Q: What is the target, and where is the binding site?

A: It is an Imm33 domain-containing immunity protein from Paracidovorax, or possibly one domain of it. The site spans several strands and neighbouring loops, mixing aromatic and charged side chains.

Q: Here is the target sequence: MHPDRKVICEKYGSKYHEFLEELNVGVNIESLEMTPVYGVRINPASGTSGWYIWGGSYSEDEDFFKPIHGFHLVRKYPGLSKYLALAPGFKFIVDGDGYEDVWFDSSSLKRAGQSGAG

The starting binder is this nanobody: QVQLQESGGGLVQAGGSLRLSCAASGSIDEFNHLTWYRQAPGKQREWVATMARDGRLNYASSVEGRFTLSRDNAKNTVYLQMNSLKPEDTAVYYCNLFYDRPDYWGQGTQVTVSS

Co-folded model of the target and the binder:
């Protein structure tokens, strides 16, 4: 299992939202060599986890984010795995010297698809 | 949409002080994080200090106790007070303001500490 995911969810007051590693994440994989690393989880669509993750400077280019399966992200950057069960609406930053912060921002949920379950 | 301008850098002797400013073109009440970084020639950019929206302050271990963040909301400005400066603090200092996306970067201000 992933006990560190549960620890992070509890630390920051998030419900545990299972991260299925076969689902897509939107990532600029090469940017993750730089700090800060940011993550935003929106409401997932079919086949996606809802995660968008990047490092350094954000770009508005249409192809800045590429879809990869979550297991590729976790294998290459295992230090990010602990954030991935944060519920939609949560964001994180990881930076130098062990700095991390996690917070909820409902603006991350706008334009996400409306589900029948609410 | 938000522009950031750093200022306050310069040449200073070891043991001296400088105060850097990061002036934003808009209100700083709504950022999630404002962070100072520094980059010395030939080195990767280094995290220095972060002010979170709720007022929490965090510092890199190399600067803790010597550097202090503060803000002036009326001027839309965040400050980095740097005391007891050392030659290894020599770098270009950048501020970064993160709302959601995109984030915003200043152009940088040079700090040079002579021994």
């Amino acid at each position: 299992m992933h006990p560190d995911r549960k620890v992070i969810c509890e630390k920051y007051g998030s419900k545990y939202h299972e991260f299925l590693e076969e689902l897509n994440v939107g990532v600029n994989i090469e940017s993750l060599e730089m700090t800060p690393v940011y993550g935003v989880r929106i409401n997932p669509a079919s086949g996606t986890s809802g995660w968008y993750i990047w490092g350094g400077s954000y770009s508005e280019d249409e192809d800045f984010f590429k879809p990869i399966h979550g297991f590729h992200l976790v294998r290459k950057y295992p230090g990010l795995s602990k954030y991935l069960a944060l519920a939609p609406g949560f964001k994180f930053i990881v930076d130098g010297d062990g700095y991390e912060d996690v917070w909820f921002d409902s603006s991350s949920l706008k334009r996400a698809g409306q589900s029948g379950a609410g | 949409q938000v522009q950031l301008q750093e200022s306050g850098g310069g040449l200073v002797q070891a043991g001296g002080s400088l105060r850097l400013s990061c002036a934003a073109s808009g209100s700083i009440d709504e950022f999630n994080h404002l962070t100072w970084y520094r980059q010395a020639p030939g080195k990767q950019r280094e995290w220095v200090a972060t002010m979170a929206r709720d007022g929490r302050l965090n510092y890199a271990s190399s600067v803790e106790g010597r550097f202090t963040l503060s803000r002036d909301n009326a001027k839309n400005t965040v400050y980095l007070q740097m005391n007891s400066l050392k030659p290894e603090d020599t770098a270009v200092y950048y501020c970064n303001l993160f709302y959601d996306r995109p984030d915003y970067w200043g152009q940088g201000t040079q700090v040079t500490v002579s021994s």

How should I read the results?

A: All structures and outcomes here are a model's predictions, plausible but unconfirmed by measurement. Each candidate is compared with the parent sequence, the best design so far. Numbering is sequential along each chain, not by an antibody scheme.

Q: Binder Asn58, in CDR2, rests against target Tyr99. What does Asn58 to Phe do to binding?

A: It greatly reduces predicted binding. No reliable pose emerges, so contacts cannot show why.

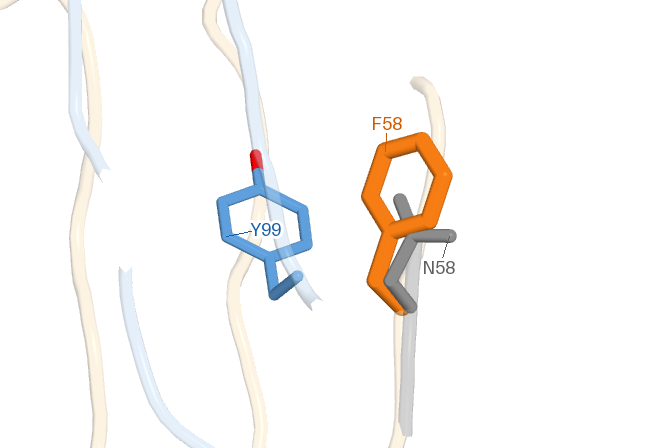
Asn58 to Phe is overlaid on the parent's pose near target Tyr99, with the old side chain gray, the new one orange and the target blue. Throughout, dashed lines are the polar contacts of just the one model drawn; the text follows the consensus of the predictions, so the two can differ.

Q: Binder Thr50, in CDR2, also touches target Tyr99. With Thr50 to Val, does the binder hold on any differently?

A: Yes, its predicted hold is far weaker, with no settled pose. Valine is similar in size, so the lost hydroxyl may matter in this setting.

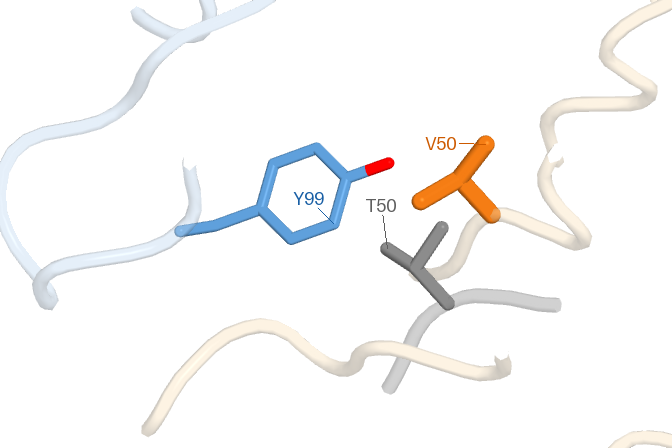
Thr50 to Val is shown beside target Tyr99.

Q: Binder Asp103, in CDR3, grazes target Tyr38, Gly56, Ser57 and Tyr58. Would you expect Asp103 to Gln to loosen the hold?

A: No, it is predicted to tighten it. Glutamine lies against target Tyr38 and hydrogen-bonds to the Gly56 backbone, probably because it is longer and can donate a hydrogen bond. Although contacts with target Pro36 and Ser57 are lost elsewhere, this becomes the parent sequence.

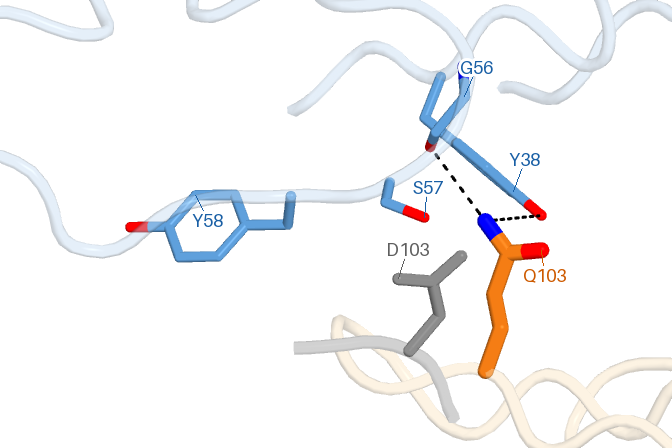
Asp103 to Gln is shown with target Tyr38, Gly56, Ser57 and Tyr58.

Q: Binder His33, in CDR1, contacts target Ile93, Tyr99 and Trp103 and hydrogen-bonds to Asp101. Is it true that His33 to Arg leaves binding unaffected?

A: No, predicted binding drops. Arginine forms a salt bridge with target Asp101, but leaves Tyr99, and the pose shifts. A compact ring seems to fit better.

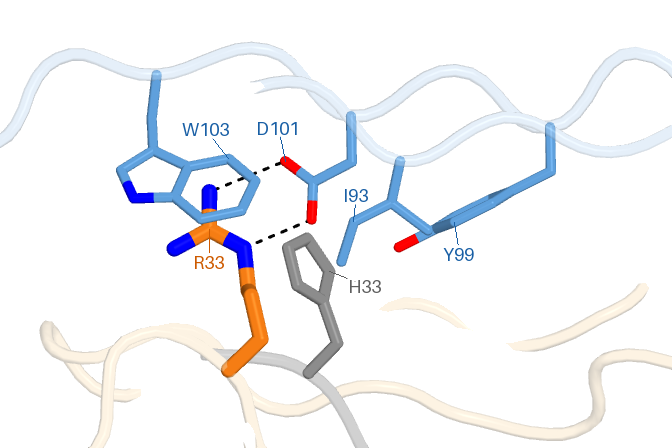
His33 to Arg is shown with target Ile93, Tyr99, Asp101 and Trp103.

Q: Take Asn32 to Ile, Ala52 to Gly, Asn58 to Leu and Phe98 to Ile together. On the target, the old residues respectively touch Trp103, graze Asp101, touch Tyr99, and contact Tyr38 and Trp103. Does this raise binding?

A: It doesn't; predicted binding falls sharply, with no dependable pose. Losing the binder's Phe98 ring may contribute, but no mutation is isolated.

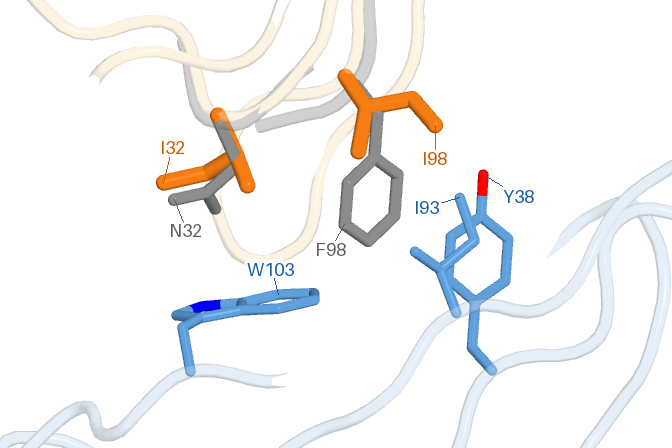
Phe98 to Ile and Asn32 to Ile are overlaid on the parent's pose near target Tyr38, Ile93 and Trp103.

Q: Binder Asn58 still touches target Tyr99. How would you classify Asn58 to Phe now that the parent sequence carries Gln103?

A: Strongly affinity-reducing in the prediction, again without a reliable pose. Binder Gln103 does not rescue it.

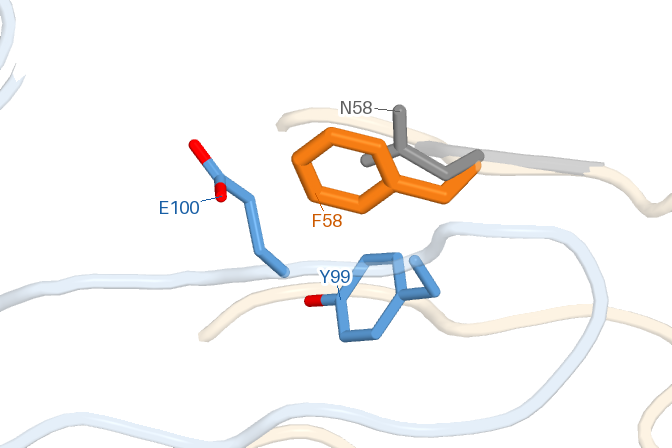
Asn58 to Phe is overlaid on the parent's pose near target Tyr99 and Glu100.

Q: Binder Phe31, in CDR1, has no lasting target contact. Summarise the consequence of Phe31 to Asp.

A: Much weaker predicted binding, and no clear pose. Contacts don't explain this; perhaps the ring supports the loop's shape.

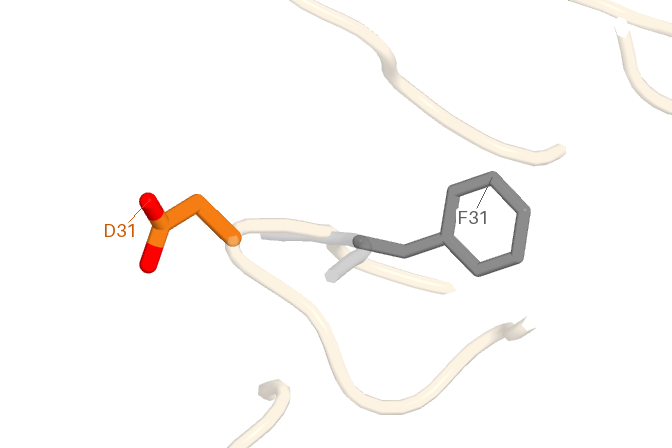
Phe31 to Asp is overlaid on the parent's pose, with no target residue close enough to draw.

Q: Suppose we combine Thr50 to Ala, Leu57 to Thr, Asn58 to Phe and Arg101 to Phe. Binder Thr50 and Asn58 touch target Tyr99, binder Leu57 has no steady contact, and binder Arg101 meets target Tyr58. Does the hold change?

A: Yes, it is predicted to hold on better, and all four mutations enter the parent sequence. Binder Phe101, in CDR3, nestles among target Val40, Ile42, Tyr52, Trp54, Tyr58, Phe65 and Arg111, a largely hydrophobic patch suited to a ring. Binder Ala50 and Phe58 both touch target Tyr99, the latter also reaching target Asp101, while binder Thr57 stays clear. The smaller alanine may make room for the previously unfavourable Phe58, but credit belongs to the combination.

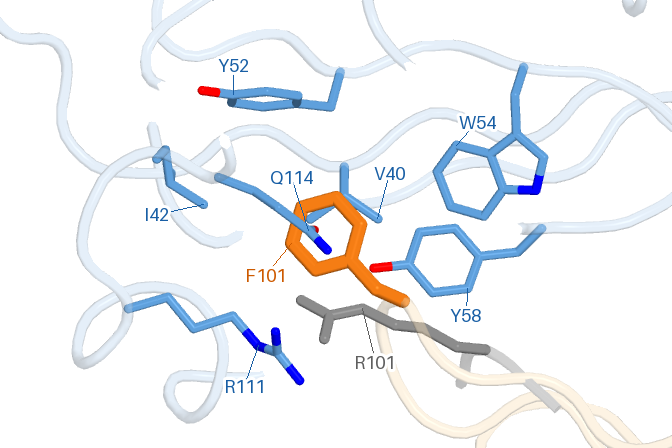
Arg101 to Phe is shown with target Val40, Ile42, Tyr52, Trp54, Tyr58 and Arg111.

Q: Consider Asn32 to His, Phe58 to Tyr, Asn96 to Gly and Phe98 to Tyr. On the target, the old residues respectively hydrogen-bond to Trp103 and Asp105, touch Tyr99 and Asp101, graze Tyr38, and contact Tyr38, Trp54 and Trp103. Would you expect a looser hold?

A: Yes, a far looser one is predicted. Binder His32 loses both hydrogen bonds, and Gly96 has no steady contact. The new tyrosine at 58 trades target Asp101 for Gly98, and that at 98 trades target Trp54 for Ile93. Binder His33 also loses its bonds to target Tyr99 and Asp101, so a disturbed polar network may be responsible.

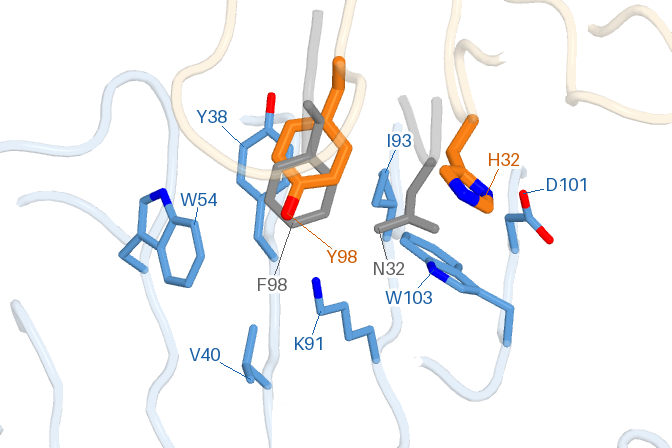
Phe98 to Tyr and Asn32 to His are shown with target Tyr38, Trp54, Ile93 and Trp103.

Q: Binder Phe58 lies against target Tyr99 and Asp101. Would Phe58 to Arg leave binding unaffected?

A: No, predicted binding drops steeply. Arginine keeps only target Tyr99, which loses contacts with binder His33 and Thr35. The phenyl ring probably helps organise the packing around that tyrosine.

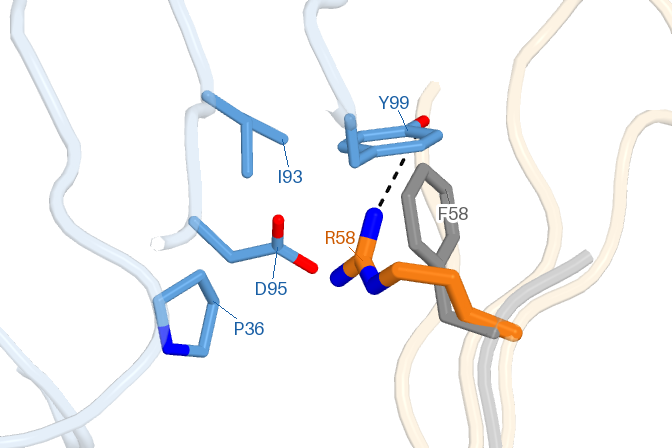
Phe58 to Arg is shown with the parent overlaid on the new pose, near target Pro36, Ile93, Asp95 and Tyr99.

Q: Binder Asp100, in CDR3, forms salt bridges with target Lys91 and Arg111. Say whether Asp100 to Leu raises binding.

A: It doesn't; it lowers predicted binding. Leucine gives up both bridges and touches target Ser107. A bulky hydrophobic group seems ill suited to these polar surroundings.

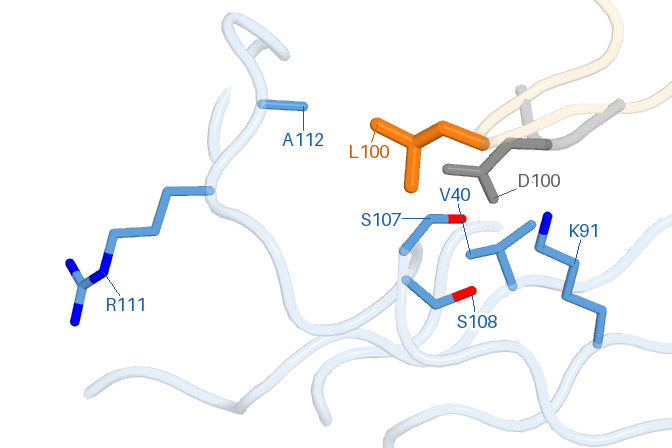
Asp100 to Leu is shown with target Lys91, Ser107 and Arg111.

Q: Binder Phe98, in CDR3, sits against target Tyr38, Trp54 and Trp103. Classify Phe98 to Gly.

A: Strongly affinity-reducing, as modelled. Glycine only brushes target Tyr38 and Trp54, and the pose moves. The ring likely fills the space between the three aromatics.

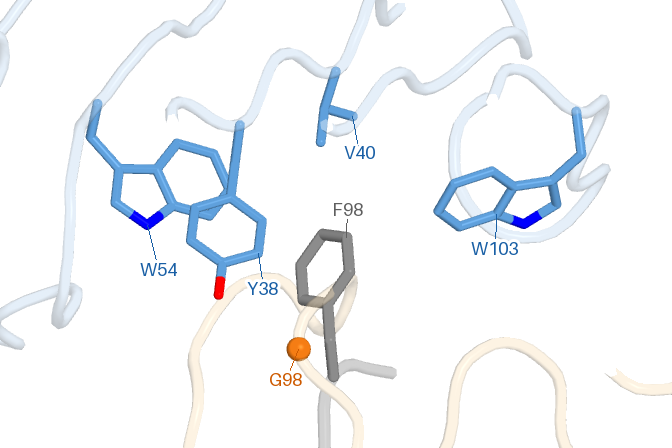
Phe98 to Gly is shown with target Tyr38, Val40, Trp54 and Trp103.

Q: Now take Asn32 to Val, Ala50 to Thr, Arg53 to Tyr and Asp100 to Gln. On the target, the first old residue bonds to Trp103 and Asp105, the second touches Tyr99, the third pairs with Asp105, and the fourth with Lys91 and Arg111. What is the consequence?

A: Greatly reduced predicted binding, without a trustworthy pose. Removing several polar links at once may explain it, though their effects cannot be separated.

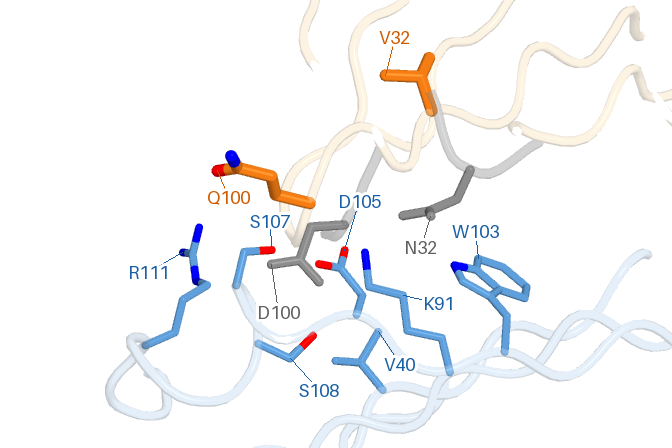
Asp100 to Gln and Asn32 to Val are shown with target Lys91, Trp103, Asp105 and Arg111.

Q: Binder Thr35 touches and hydrogen-bonds to target Tyr99. Does Thr35 to Pro change the hold?

A: Yes, the predicted hold is far weaker, and the pose is uncertain. Proline lacks both the hydroxyl and a backbone amide hydrogen, so it may also distort the local fold.

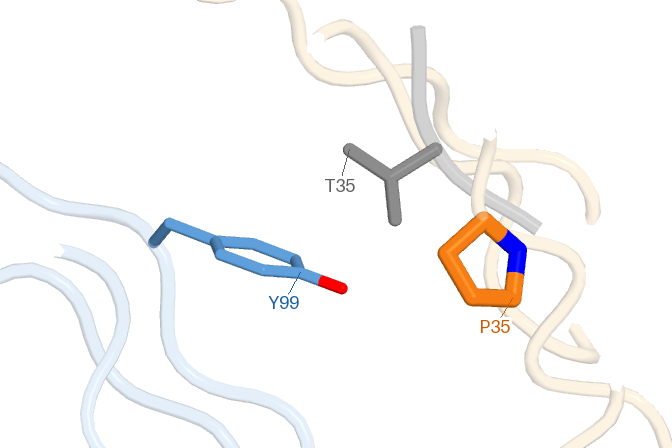
Thr35 to Pro is shown beside target Tyr99.

Q: Binder Asn32, in CDR1, hydrogen-bonds to target Trp103 and Asp105. Would you expect Asn32 to Asp to loosen the hold?

A: No, the predicted hold is about the same, and the parent sequence stays. Aspartate keeps the bond to target Trp103 and gains a salt bridge with Lys91, perhaps offset by repulsion from target Asp105.

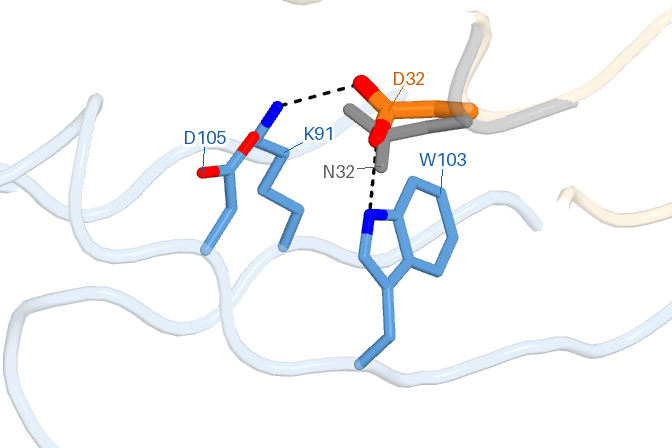
Asn32 to Asp is shown with target Lys91, Trp103 and Asp105.

Q: Another candidate has His33 to Met, Asp100 to Gln, Phe101 to Leu and Gln103 to Met. On the target, the old residues respectively bond to Tyr99 and Asp101, pair with Lys91 and Arg111, fill the hydrophobic patch, and contact Tyr38 and Tyr58. Is binding unaffected?

A: No, predicted binding drops greatly, and no pose is convincing. The joint loss of polar bonds and aromatic packing is a plausible cause.

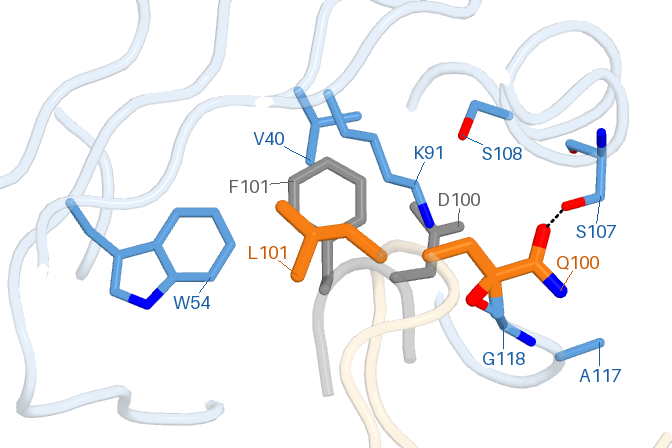
Phe101 to Leu and Asp100 to Gln are shown with target Val40, Trp54 and Lys91.

Q: What about Arg56 to Tyr, Asn96 to Ser, Phe101 to Tyr and Pro102 to Lys? On the target, the old residues respectively pair with Asp101, graze Tyr38, fill the hydrophobic patch, and brush Tyr58 and Arg111. Does this raise binding?

A: It doesn't; predicted binding is much lower, with no firm pose. A lost salt bridge, a buried hydroxyl or a less rigid CDR3 could each contribute.

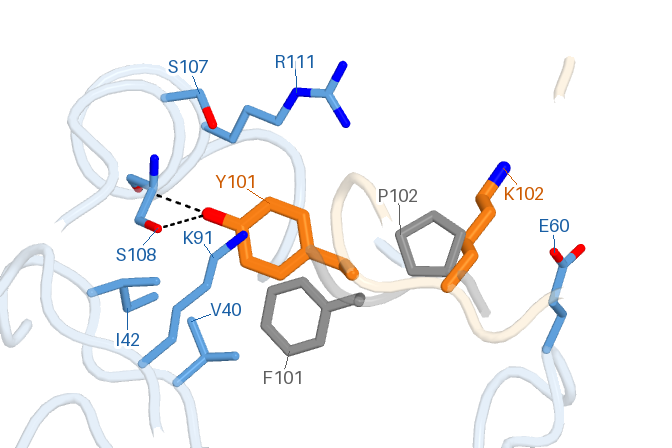
Phe101 to Tyr and Pro102 to Lys are shown with target Val40, Ile42, Glu60 and Arg111.

Q: Binder Asp100 still pairs with target Lys91 and Arg111. Classify Asp100 to Gly.

A: Affinity-enhancing in the prediction, so it joins the parent sequence. Glycine only skims target Val40 and Lys91. Binder Trp47 gains contact with target Pro36, and binder Arg56 bonds to the backbone of target Glu100, while some other contacts lapse. Since leucine also removes the salt bridges, the benefit probably comes from glycine's small size or flexibility.

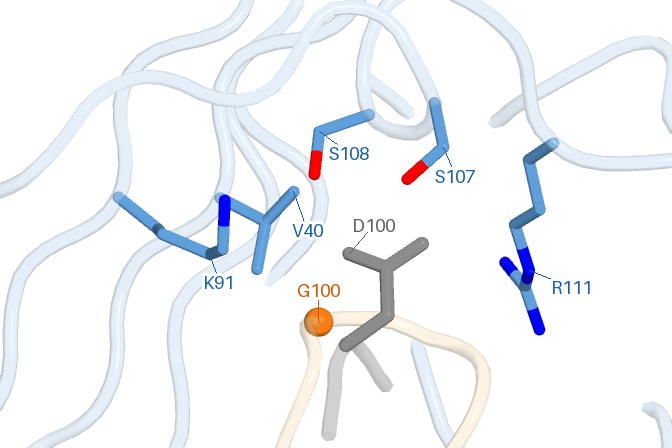
Asp100 to Gly is shown with target Val40, Lys91 and Arg111.

Q: Binder His33 touches target Ile93 and Trp103 and hydrogen-bonds to Tyr99 and Asp101. Summarise the effect of His33 to Arg in this parent sequence.

A: Greatly reduced predicted binding. Arginine again pairs with target Asp101, loses Tyr99 and shifts the pose, suggesting that charge cannot replace histidine's fit.

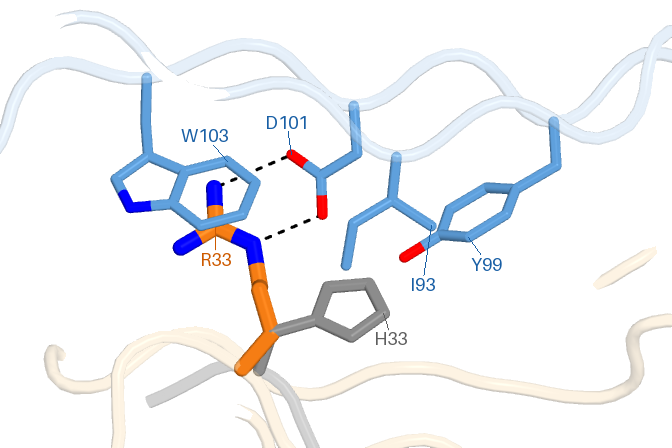
His33 to Arg is shown among target Ile93, Tyr99, Asp101 and Trp103.

Q: Which design is best overall?

A: The one carrying Thr50 to Ala, Leu57 to Thr, Asn58 to Phe, Asp100 to Gly, Arg101 to Phe and Asp103 to Gln. It is predicted to bind far better than the start, with a confidently modelled interface.

Its sequence is: QVQLQESGGGLVQAGGSLRLSCAASGSIDEFNHLTWYRQAPGKQREWVAAMARDGRTFYASSVEGRFTLSRDNAKNTVYLQMNSLKPEDTAVYYCNLFYGFPQYWGQGTQVTVSS

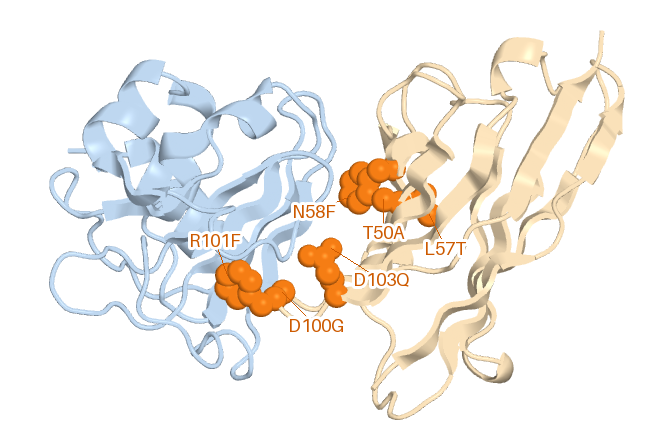
The final complex has the target pale blue and the binder pale orange, with side chains that differ from the start as orange spheres.

Q: What does this target want from a binder?

A: The predictions favor aromatic packing from CDR3: binder Phe98 against target Tyr38, Trp54, Ile93 and Trp103, and binder Phe101 against target Val40, Tyr52, Tyr58 and Phe65. Around target Tyr99, they favor hydrogen bonds from binder His33 and Thr35, with packing from Trp47, a small Ala50 and Phe58, though that ring succeeds only alongside other mutations.

Binder Arg56 supplies a positive partner for target Asp101, and binder position 32 takes Asn or Asp to bond with target Trp103. On the binder, the predictions also favor Gly at 100, even over salt bridges, and Gln over Asp at 103. They argue against Arg at 33 or 58, Asp at 31, Pro at 35, Val at 50, Leu at 100 and removing the ring at 98.